# A helical minibinder against a putative transcriptional regulator from Actinomycetes

The site on this putative transcriptional regulator from Actinomycetes posed a problem of mixed chemistry. Its helices presented small and medium-sized nonpolar side chains beside charged groups of both signs, while its glycine-containing loops offered stretches of polar backbone. A binder had to cover the nonpolar surface and also compensate the polar groups for any water it displaced.

The target had this sequence: MPRRSRGGLEREIHAVLAAGDGPMTAGQVRDALGGDLAYTTVLTVLSRLFDKGEIAREQAGRGYAYSAPYDAAALTARRMTLLLDDRDADRAAVLTRFVDGLGPGDEQLLRGLLDR

The starting binder, a helical protein of 84 residues, had this sequence: GLTREERRERVARIAQNMLNHAREMAEEAAEDGDPALAKRLLSILKFARTRFGKRAHVLTPAEREKFSAMGAELKRRAREVIAQ

A model of the two together, with the target as the first chain:
């Protein structure tokens, strides 16, 4: 059994996607890692990274192609959306507390964005 | 669109970030004596080289030399682990 957790392979996949020039299928990611890992192992980790909001994906034929997010703001916004979509979260209550906690500058910015 | 300087900075940041991940992998492979991880590192470095080769023209010569030297050193470290 390897000494490293599944988290080590997550870092390897992040490195592959960062170096990539566009979305990659699980097979392409597996090939970039050398091809010795089981396809299902790579797919499981890619799916986990997507579910956590750490990478993006788009439909590619009957499956998905994965990519590193292009900017930190998009990644953060995706993670915020996932938190609001949590089945145990009271969406209205969460949004109320978030808005109540905004500083004056962020409040003004949000008002402007919603009025556009 | 991005300016030429903004494109250069973006490519340099991506290269540095990837090589930082690769350095961590090399250190881990050496500490643990893990040839499988070292082999994956070599594969990632080869993959990255082909992708960055298409974008390397925006980098300064000094940046290209630095990133090439970092990659070569990490390859040497990985090969040493595999040879054990």
């Amino acid at each position: 059994m390897p000494r490293r957790s599944r988290g080590g392979l997550e870092r390897e996949i992040h490195a592959v996607l960062a170096a990539g020039d566009g979305p990659m299928t699980a097979g392409q990611v597996r090939d970039a890692l050398g091809g010795d890992l089981a396809y299902t192992t790579v797919l499981t980790v890619l799916s986990r990274l997507f579910d956590k909001g750490e990478i993006a994906r788009e439909q590619a034929g009957r499956g998905y192609a994965y990519s590193a997010p292009y900017d930190a703001a998009a990644l953060t916004a995706r993670r915020m959306t996932l938190l609001l979509d949590d089945r145990d979260a009271d969406r209205a209550a969460v949004l109320t507390r978030f808005v109540d906690g905004l500083g004056p500058g962020d409040e003004q910015l949000l008002r402007g964005l919603l009025d556009r | 669109g991005l300016t030429r300087e903004e494109r250069r900075e973006r490519v340099a940041r991506i290269a540095q970030n990837m090589l930082n991940h690769a350095r961590e992998m090399a250190e881990e492979a050496a500490e643990d004596g893990d040839p499988a991880l070292a082999k994956r590192l070599l594969s990632i470095l080869k993959f990255a080289r082909t992708r960055f080769g298409k974008r390397a023209h925006v980098l300064t010569p000094a940046e290209r030399e630095k990133f090439s030297a970092m990659g070569a050193e990490l390859k040497r470290r990985a090969r040493e682990v595999i040879a054990q």

All structures and binding outcomes described here came from computation, not measurement. Each variant carried one change and was compared with the template, meaning the best design up to that point.

## The binder's second helix

The first variant, Phe47→Ala, was predicted to weaken binding severely. In the starting design, the ring of Phe47 lay against target Val16, Ala19, Gly20, Met24 and Ala32, a largely nonpolar patch assembled from helix and loop residues. With alanine there, the binder could not be placed reliably on the target. A methyl group presumably left too much of the patch uncovered, and the starting design remained the template.

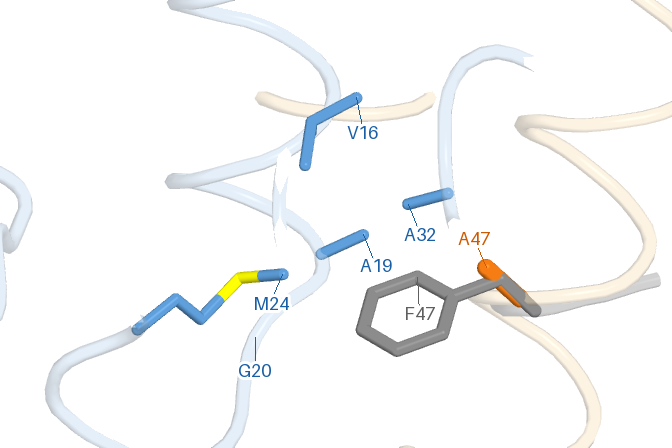
Phe47→Ala in the binder, with the old side chain in gray, the new one in orange, and target Val16, Ala19, Gly20, Met24 and Ala32 in blue. Only one of the repeated predictions is pictured each time, with dashes for its possible hydrogen bonds; a bond that most other predictions lack is treated as absent in the text.

Pro35→Ile, in the same helix, was predicted to stabilize the complex, and this variant became the template. Neither proline nor isoleucine touched the target consistently, so the contacts did not explain the gain. Proline restricts the backbone and lacks an amide hydrogen, and its replacement may have acted through the binder's own fold.

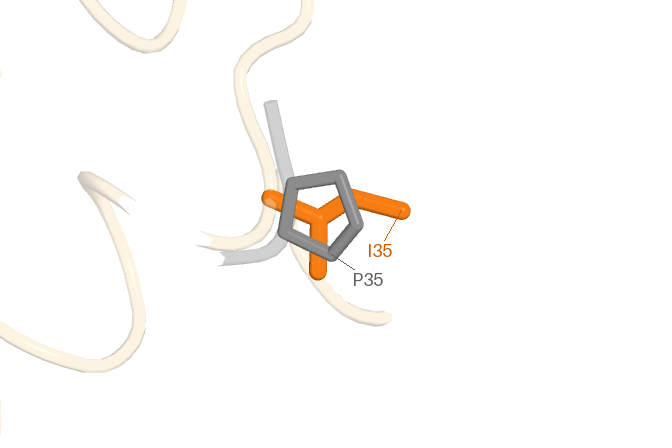
Pro35→Ile in the binder, with no target residue near enough to be drawn.

A large loss of binding was predicted for Phe52→Asn, which was set aside. The binder's phenylalanine had rested on target Ala19, whereas asparagine found no lasting partner, and the binder shifted on the target. The shorter, polar amide was probably a poor cover for the methyl group of Ala19, and the shift suggested that the ring had also helped to position the binder.

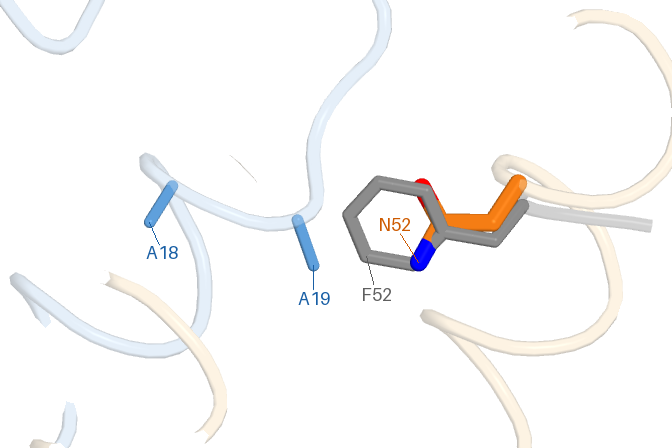
Phe52→Asn in the binder, beside target Ala18 and Ala19.

Phe47→Met was predicted to destabilize the complex greatly and was not kept. Methionine still reached target Ala19 and Met24 but gave up Val16, Gly20 and Ala32. The rest of the interface adjusted: binder Ile14, Ile44 and Ala48 picked up contacts with target Tyr70, Ala15 and Ala19, respectively. Meanwhile binder Met18 left target Ala15, binder Arg40 left target Leu37, and binder Ser43 lost its hydrogen bond to the backbone of target Ala32. Nonpolar character alone seemed insufficient, since a narrow, flexible chain did not span the surface that the ring had covered.

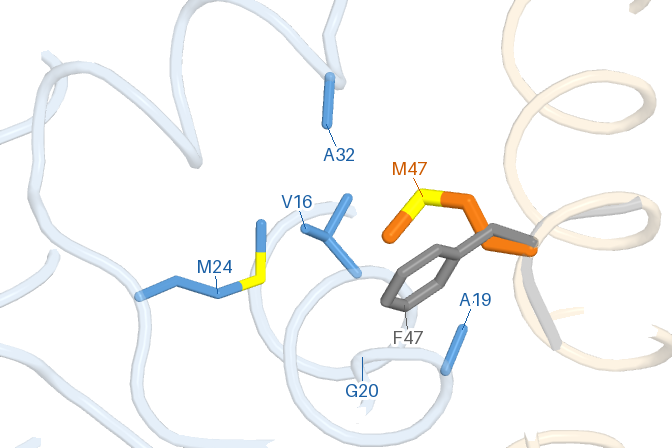
Phe47→Met, with the old binder laid onto the new pose, among target Val16, Ala19, Gly20, Met24 and Ala32.

Phe47→Ser was predicted to diminish binding sharply, leaving the template as it was. No dependable arrangement of the complex emerged, so the new contacts could not be described. Serine is both small and polar, and it probably could replace none of the ring's packing around target Val16 and Met24.

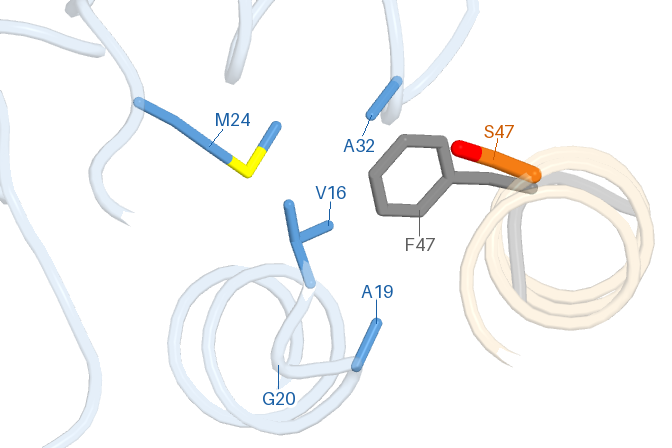
Phe47→Ser in the binder, shown with target Val16, Ala19, Gly20, Met24 and Ala32.

## Around target Arg11 and Ala19

On the binder's first helix, Glu24→Asp was predicted to leave binding essentially unchanged and was not carried forward. Glutamate had both touched target Arg11 and formed a salt bridge with it. Aspartate, shorter by a methylene group, kept the contact without the bridge. That particular ion pair appeared to be dispensable, perhaps because binder Glu28 also paired with Arg11.

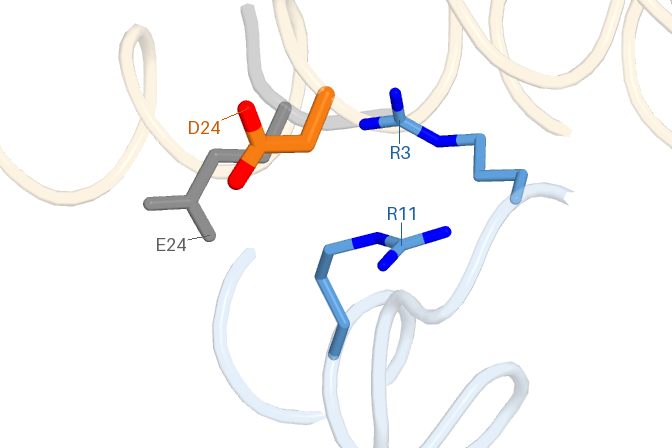
Glu24→Asp in the binder, near target Arg3 and Arg11.

Phe47→Ala was then made in the template containing Ile35, where it was again predicted to weaken binding drastically. Once the ring was gone from the nonpolar patch, the model gave no trustworthy placement of the binder. Whatever Ile35 contributed, it did not make up for the missing phenylalanine.

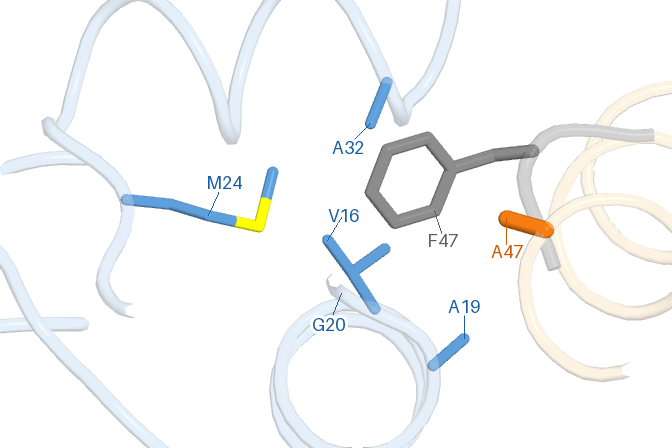
Phe47→Ala in the binder carrying Ile35, with target Val16, Ala19, Gly20, Met24 and Ala32.

The charge reversal Glu28→Lys was predicted to weaken binding and was dropped. Glu28, on the first helix, had formed a salt bridge with target Arg11. Lysine lost that pairing and placed a positive charge near target Arg3. An attraction had apparently been exchanged for a repulsion, which a new contact between binder Ile44 and target Ala15 did not offset.

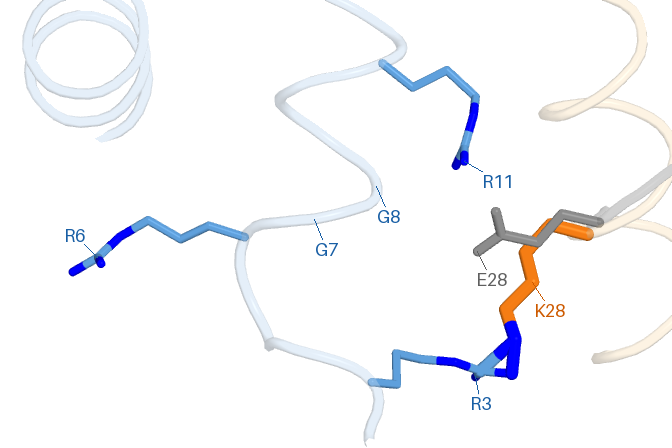
Glu28→Lys in the binder, with target Arg3, Arg6, Gly7, Gly8 and Arg11.

Arg55→Thr, on the second helix, was predicted to destabilize the complex, so the template kept its arginine. That side chain had donated a hydrogen bond to the backbone of target Ala19 and leaned on target Asp21. Threonine maintained neither interaction, although binder Ile44 again met target Ala15. A hydroxyl group can also donate a hydrogen bond, but on so short a side chain it probably could not reach the carbonyl.

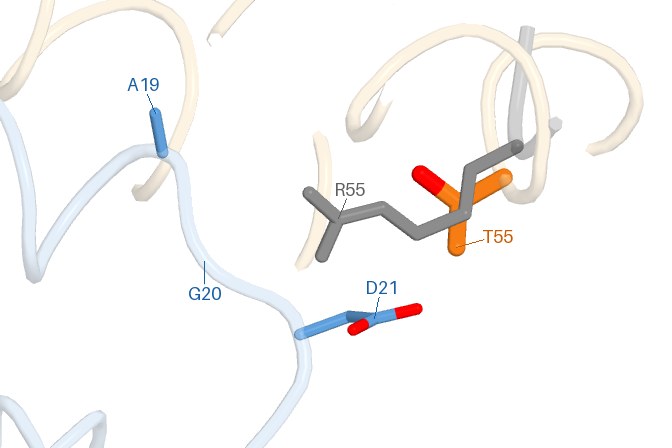
Arg55→Thr in the binder, next to target Ala19, Gly20 and Asp21.

One helical turn away, the charge reversal Arg51→Glu was predicted to strengthen binding, and it joined Ile35 in the template. Arginine had touched target Ala19 and formed a salt bridge with target Asp21. Glutamate retained only the Ala19 contact, and binder Ser43 also ceased to rest on target Leu33. These losses offered no explanation for the improvement. The result did show that a salt bridge in a model need not mark the most favorable residue, possibly because an exposed ion pair repays little of the cost of ordering and desolvating its partners.

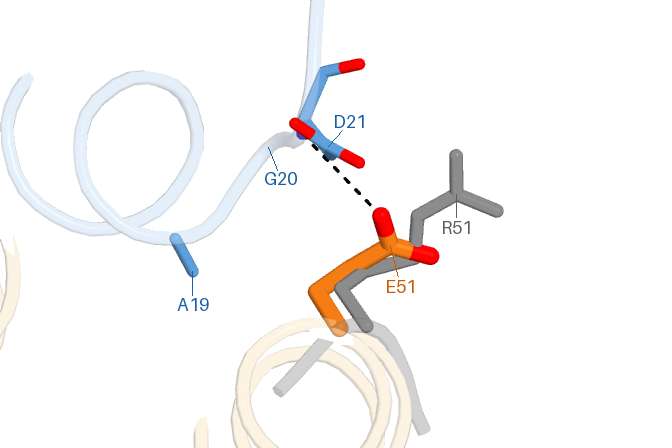
Arg51→Glu in the binder, next to target Ala19, Gly20 and Asp21.

## The binder's first helix

Repeated in the template containing Glu51, Glu28→Lys was predicted to diminish binding by a wide margin and was rejected. The salt bridge from this position to target Arg11 disappeared again, and this time lysine had no persistent contact with the target. Binder Glu24 formed its own bridge to Arg11 without rescuing the variant. Because the penalty arose even without a close approach of like charges, the loss of the Glu28 pairing was the likeliest cause common to both lysine variants.

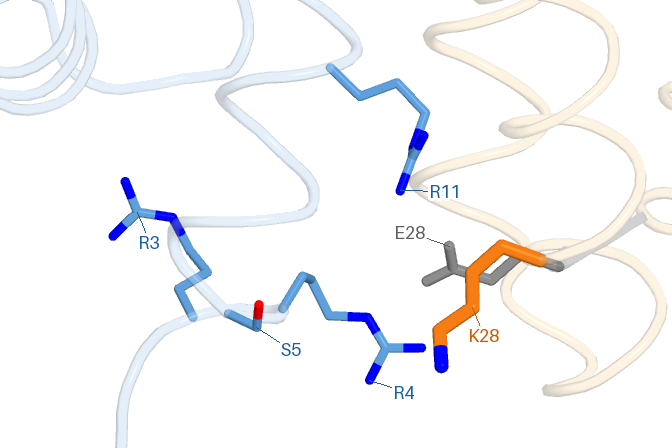
Glu28→Lys in the binder, with target Arg3, Arg4, Ser5 and Arg11.

Glu31→Asp made no appreciable difference to predicted binding, and the template stayed the same. The binder's glutamate had only grazed target Arg4, and aspartate had no regular partner, while binder Glu24 gained a salt bridge to target Arg11. Position 31 seemed to lie at the fringe of the interface, where an acid could be shortened at little cost.

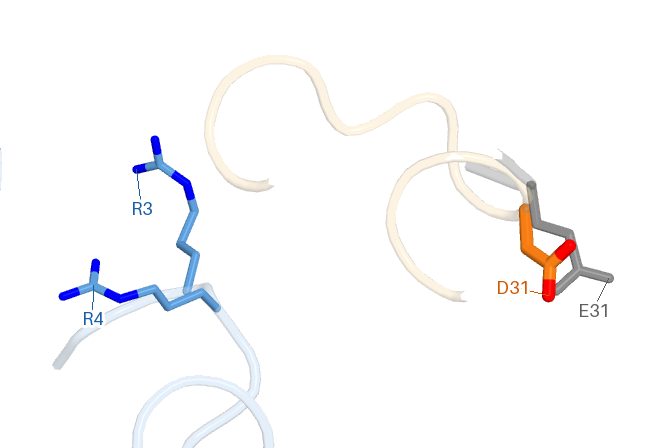
Glu31→Asp in the binder, near target Arg3 and Arg4.

His21→Ser was predicted to boost binding and was taken into the template alongside Ile35 and Glu51. Histidine had lain against target Arg11, His14 and Ala15, whereas serine merely brushed Arg11. Binder Ser43 regained target Leu33, while binder Glu24 and Arg55 drew away from target Arg11 and Asp21, respectively. The contacts gave no direct reason for the gain. One possibility was that the bulky imidazole had fitted awkwardly against the target helix, and that a smaller residue let the surrounding interface settle.

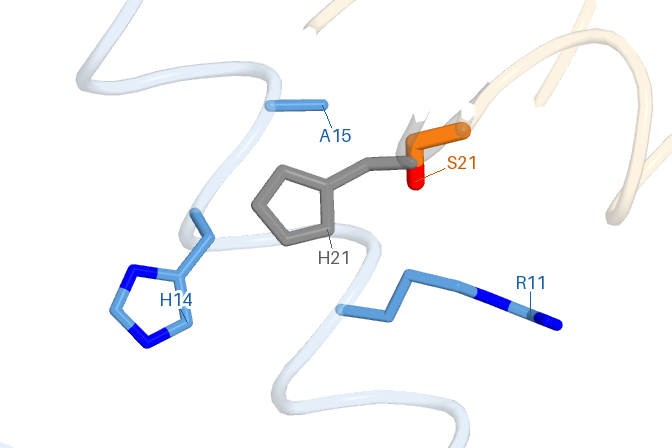
His21→Ser in the binder, facing target Arg11, His14 and Ala15.

## The surface facing target Ala19, and the binder's third helix

Glu51→Phe was predicted to destabilize the complex severely, and glutamate was retained. In this template, binder Glu51 touched target Ala19 and Gly20 and made a hydrogen bond to the backbone of Asp21. Phenylalanine kept only the contact with Ala19, and that target residue lost both its packing with binder Phe52 and its backbone hydrogen bond from binder Arg55. A new salt bridge between binder Lys54 and target Asp21 did not compensate. Unlike the flexible arginine and glutamate, a rigid ring at position 51 may have displaced its neighbors from Ala19.

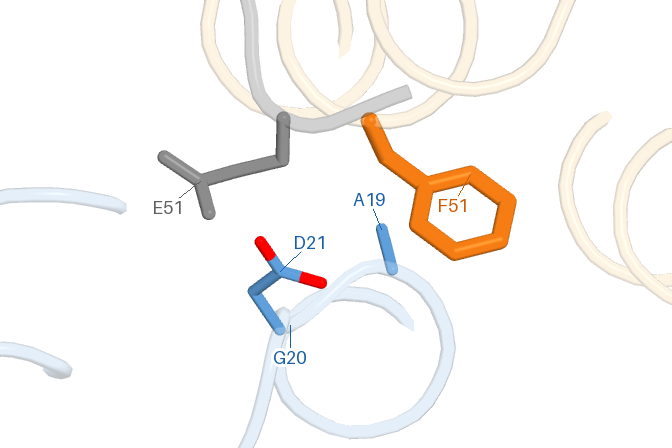
Glu51→Phe in the binder, beside target Ala19, Gly20 and Asp21.

Ala48→Tyr, also on the second helix, was predicted to weaken binding greatly and was discarded. Alanine had made only glancing contact with target Ala19, and tyrosine, for all its size, held no contact at all. Binder Met18 moved onto Ala19, but binder Ile14, Leu37 and Phe52 parted from target Ala18, Glu12 and Ala19, respectively. Such scattered losses suggested that there was no room for the ring. A residue that scarcely meets the target can still matter by being small.

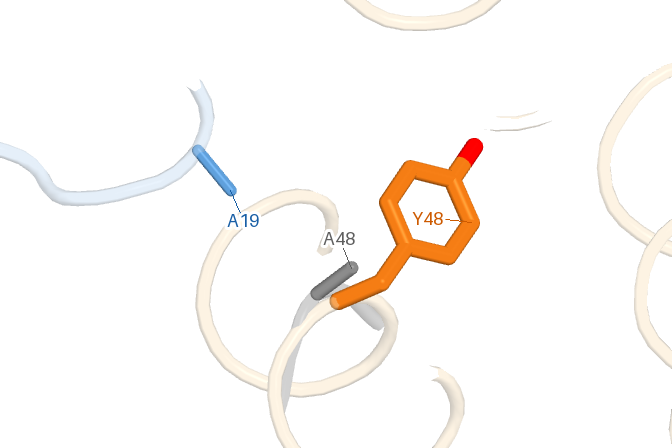
Ala48→Tyr in the binder, with target Ala19.

With Arg64→Gln, on the third helix, the predicted stability of the complex stayed about level, and the change was not adopted. Neither side chain engaged the target, although binder Arg55 recovered its contact with target Asp21. The result was consistent with an exchange of polar residues away from the binding face.

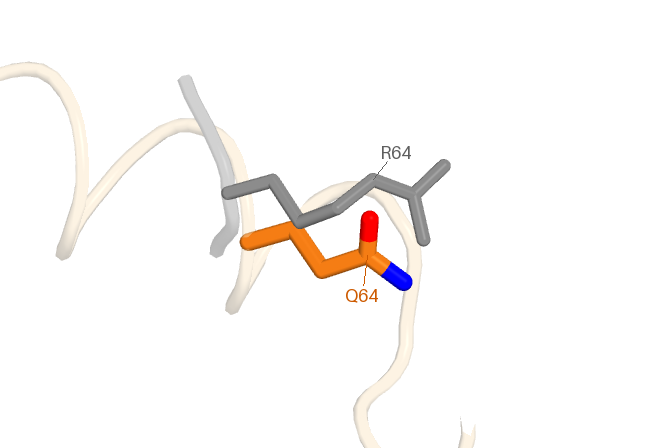
Arg64→Gln in the binder, with no target residue close enough to appear.

## Target Glu12 and the region around Gly34

Leu37→Arg, on the binder's second helix, was predicted to leave binding much as it was, so leucine remained. Leucine had rested against target Glu12, while arginine brought its charge close to target Arg11. Elsewhere, binder Glu24 paired with Arg11 and binder Arg55 touched target Asp21, but binder Glu51 lost its hydrogen bond to the Asp21 backbone. The gains and losses may have balanced, with the nearby acids softening the repulsion between the arginines.

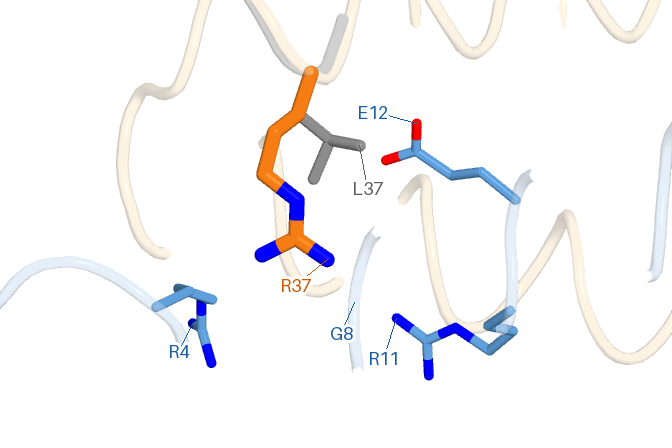
Leu37→Arg in the binder, near target Arg4, Gly8, Arg11 and Glu12.

Ser43→Val was predicted to diminish binding steeply and was not kept. The binder's serine had formed hydrogen bonds to the backbone of target Ala32 and Gly34 while touching Leu33. Valine preserved the Leu33 contact but had no hydroxyl group for the hydrogen bonds. Binder Arg40 also lost target Leu37, while binder Arg55 gained target Asp21. A branched hydrocarbon probably shielded the polar backbone from water without offering it a partner in return.

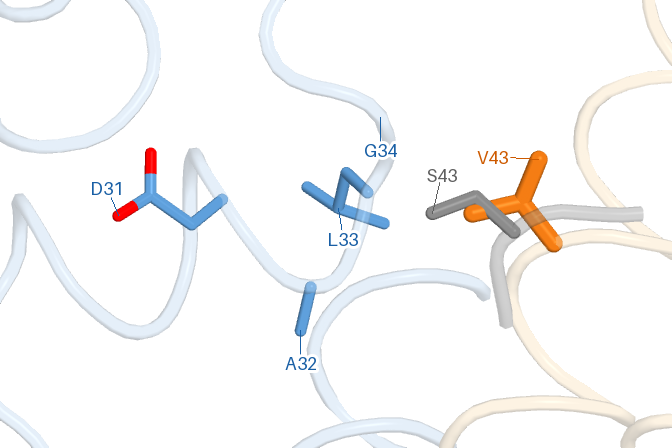
Ser43→Val in the binder, against target Asp31, Ala32, Leu33 and Gly34.

Arg40→His was predicted to weaken binding, and arginine stayed. It had lain along target Glu12 and Leu37 and formed a salt bridge with Glu12. Histidine kept the packing and made hydrogen bonds to target Arg4, Glu12 and Asp36, and binder Arg55 again reached target Asp21. Since histidine is mostly uncharged at neutral pH, the likely reading was that these hydrogen bonds were worth less than a positive charge beside Glu12.

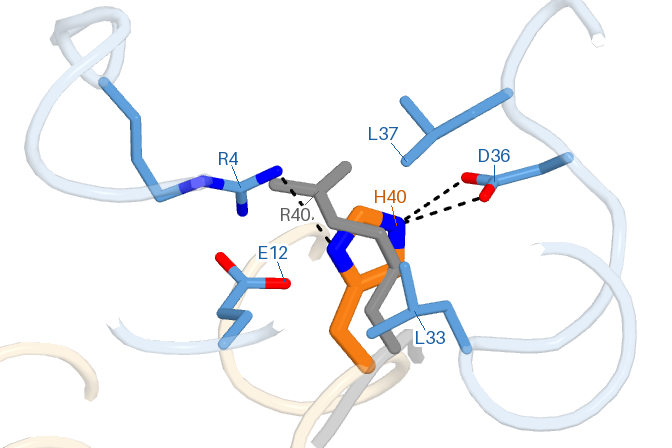
Arg40→His in the binder, among target Arg4, Glu12, Leu33, Asp36 and Leu37.

## The interface as a whole

The best design of the series combined Pro35→Ile, Arg51→Glu and His21→Ser. It was predicted to bind far more strongly than the starting design, and its interface was modelled with confidence.

Its sequence was: GLTREERRERVARIAQNMLNSAREMAEEAAEDGDIALAKRLLSILKFARTEFGKRAHVLTPAEREKFSAMGAELKRRAREVIAQ

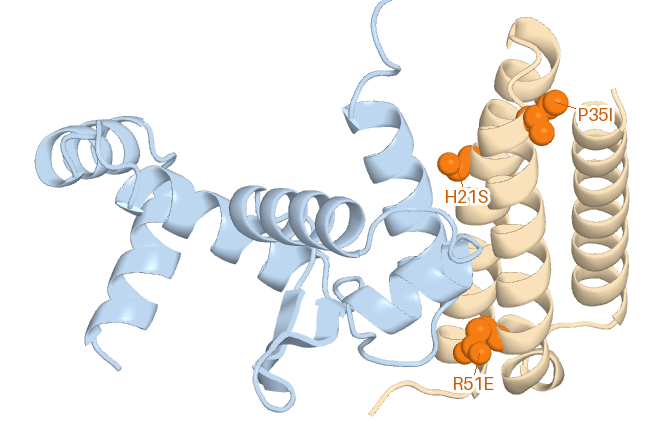
The final complex, with the target in pale blue, the binder in pale orange, and the side chains that differ from the start as orange spheres.

The predictions favored a binder whose second helix covered the target's nonpolar patch with aromatic rings: Phe47 across Val16, Ala19, Gly20, Met24 and Ala32, and Phe52 against Ala19. Alanine, serine and methionine at position 47 and asparagine at 52 were all strongly disfavored. So were additional rings at positions 48 and 51, where alanine and glutamate, respectively, were preferred. Binder Arg10, Ile14, Met18, Met25 and Ile44 supplied further packing, although no variant tested them.

Around this center, the predictions favored specific polar partners. These were a small hydroxyl-bearing residue at binder position 43 for the backbone of target Ala32 and Gly34, a long hydrogen-bond donor at 55 for the backbone of target Ala19, an acid at 28 for target Arg11, and arginine at 40 for target Glu12. They argued against valine at 43, threonine at 55, lysine at 28 and histidine at 40. Binder positions 24, 31, 37 and 64 tolerated the one change tried at each, while serine at 21 and isoleucine at 35 were favored even though they made little or no contact with the target.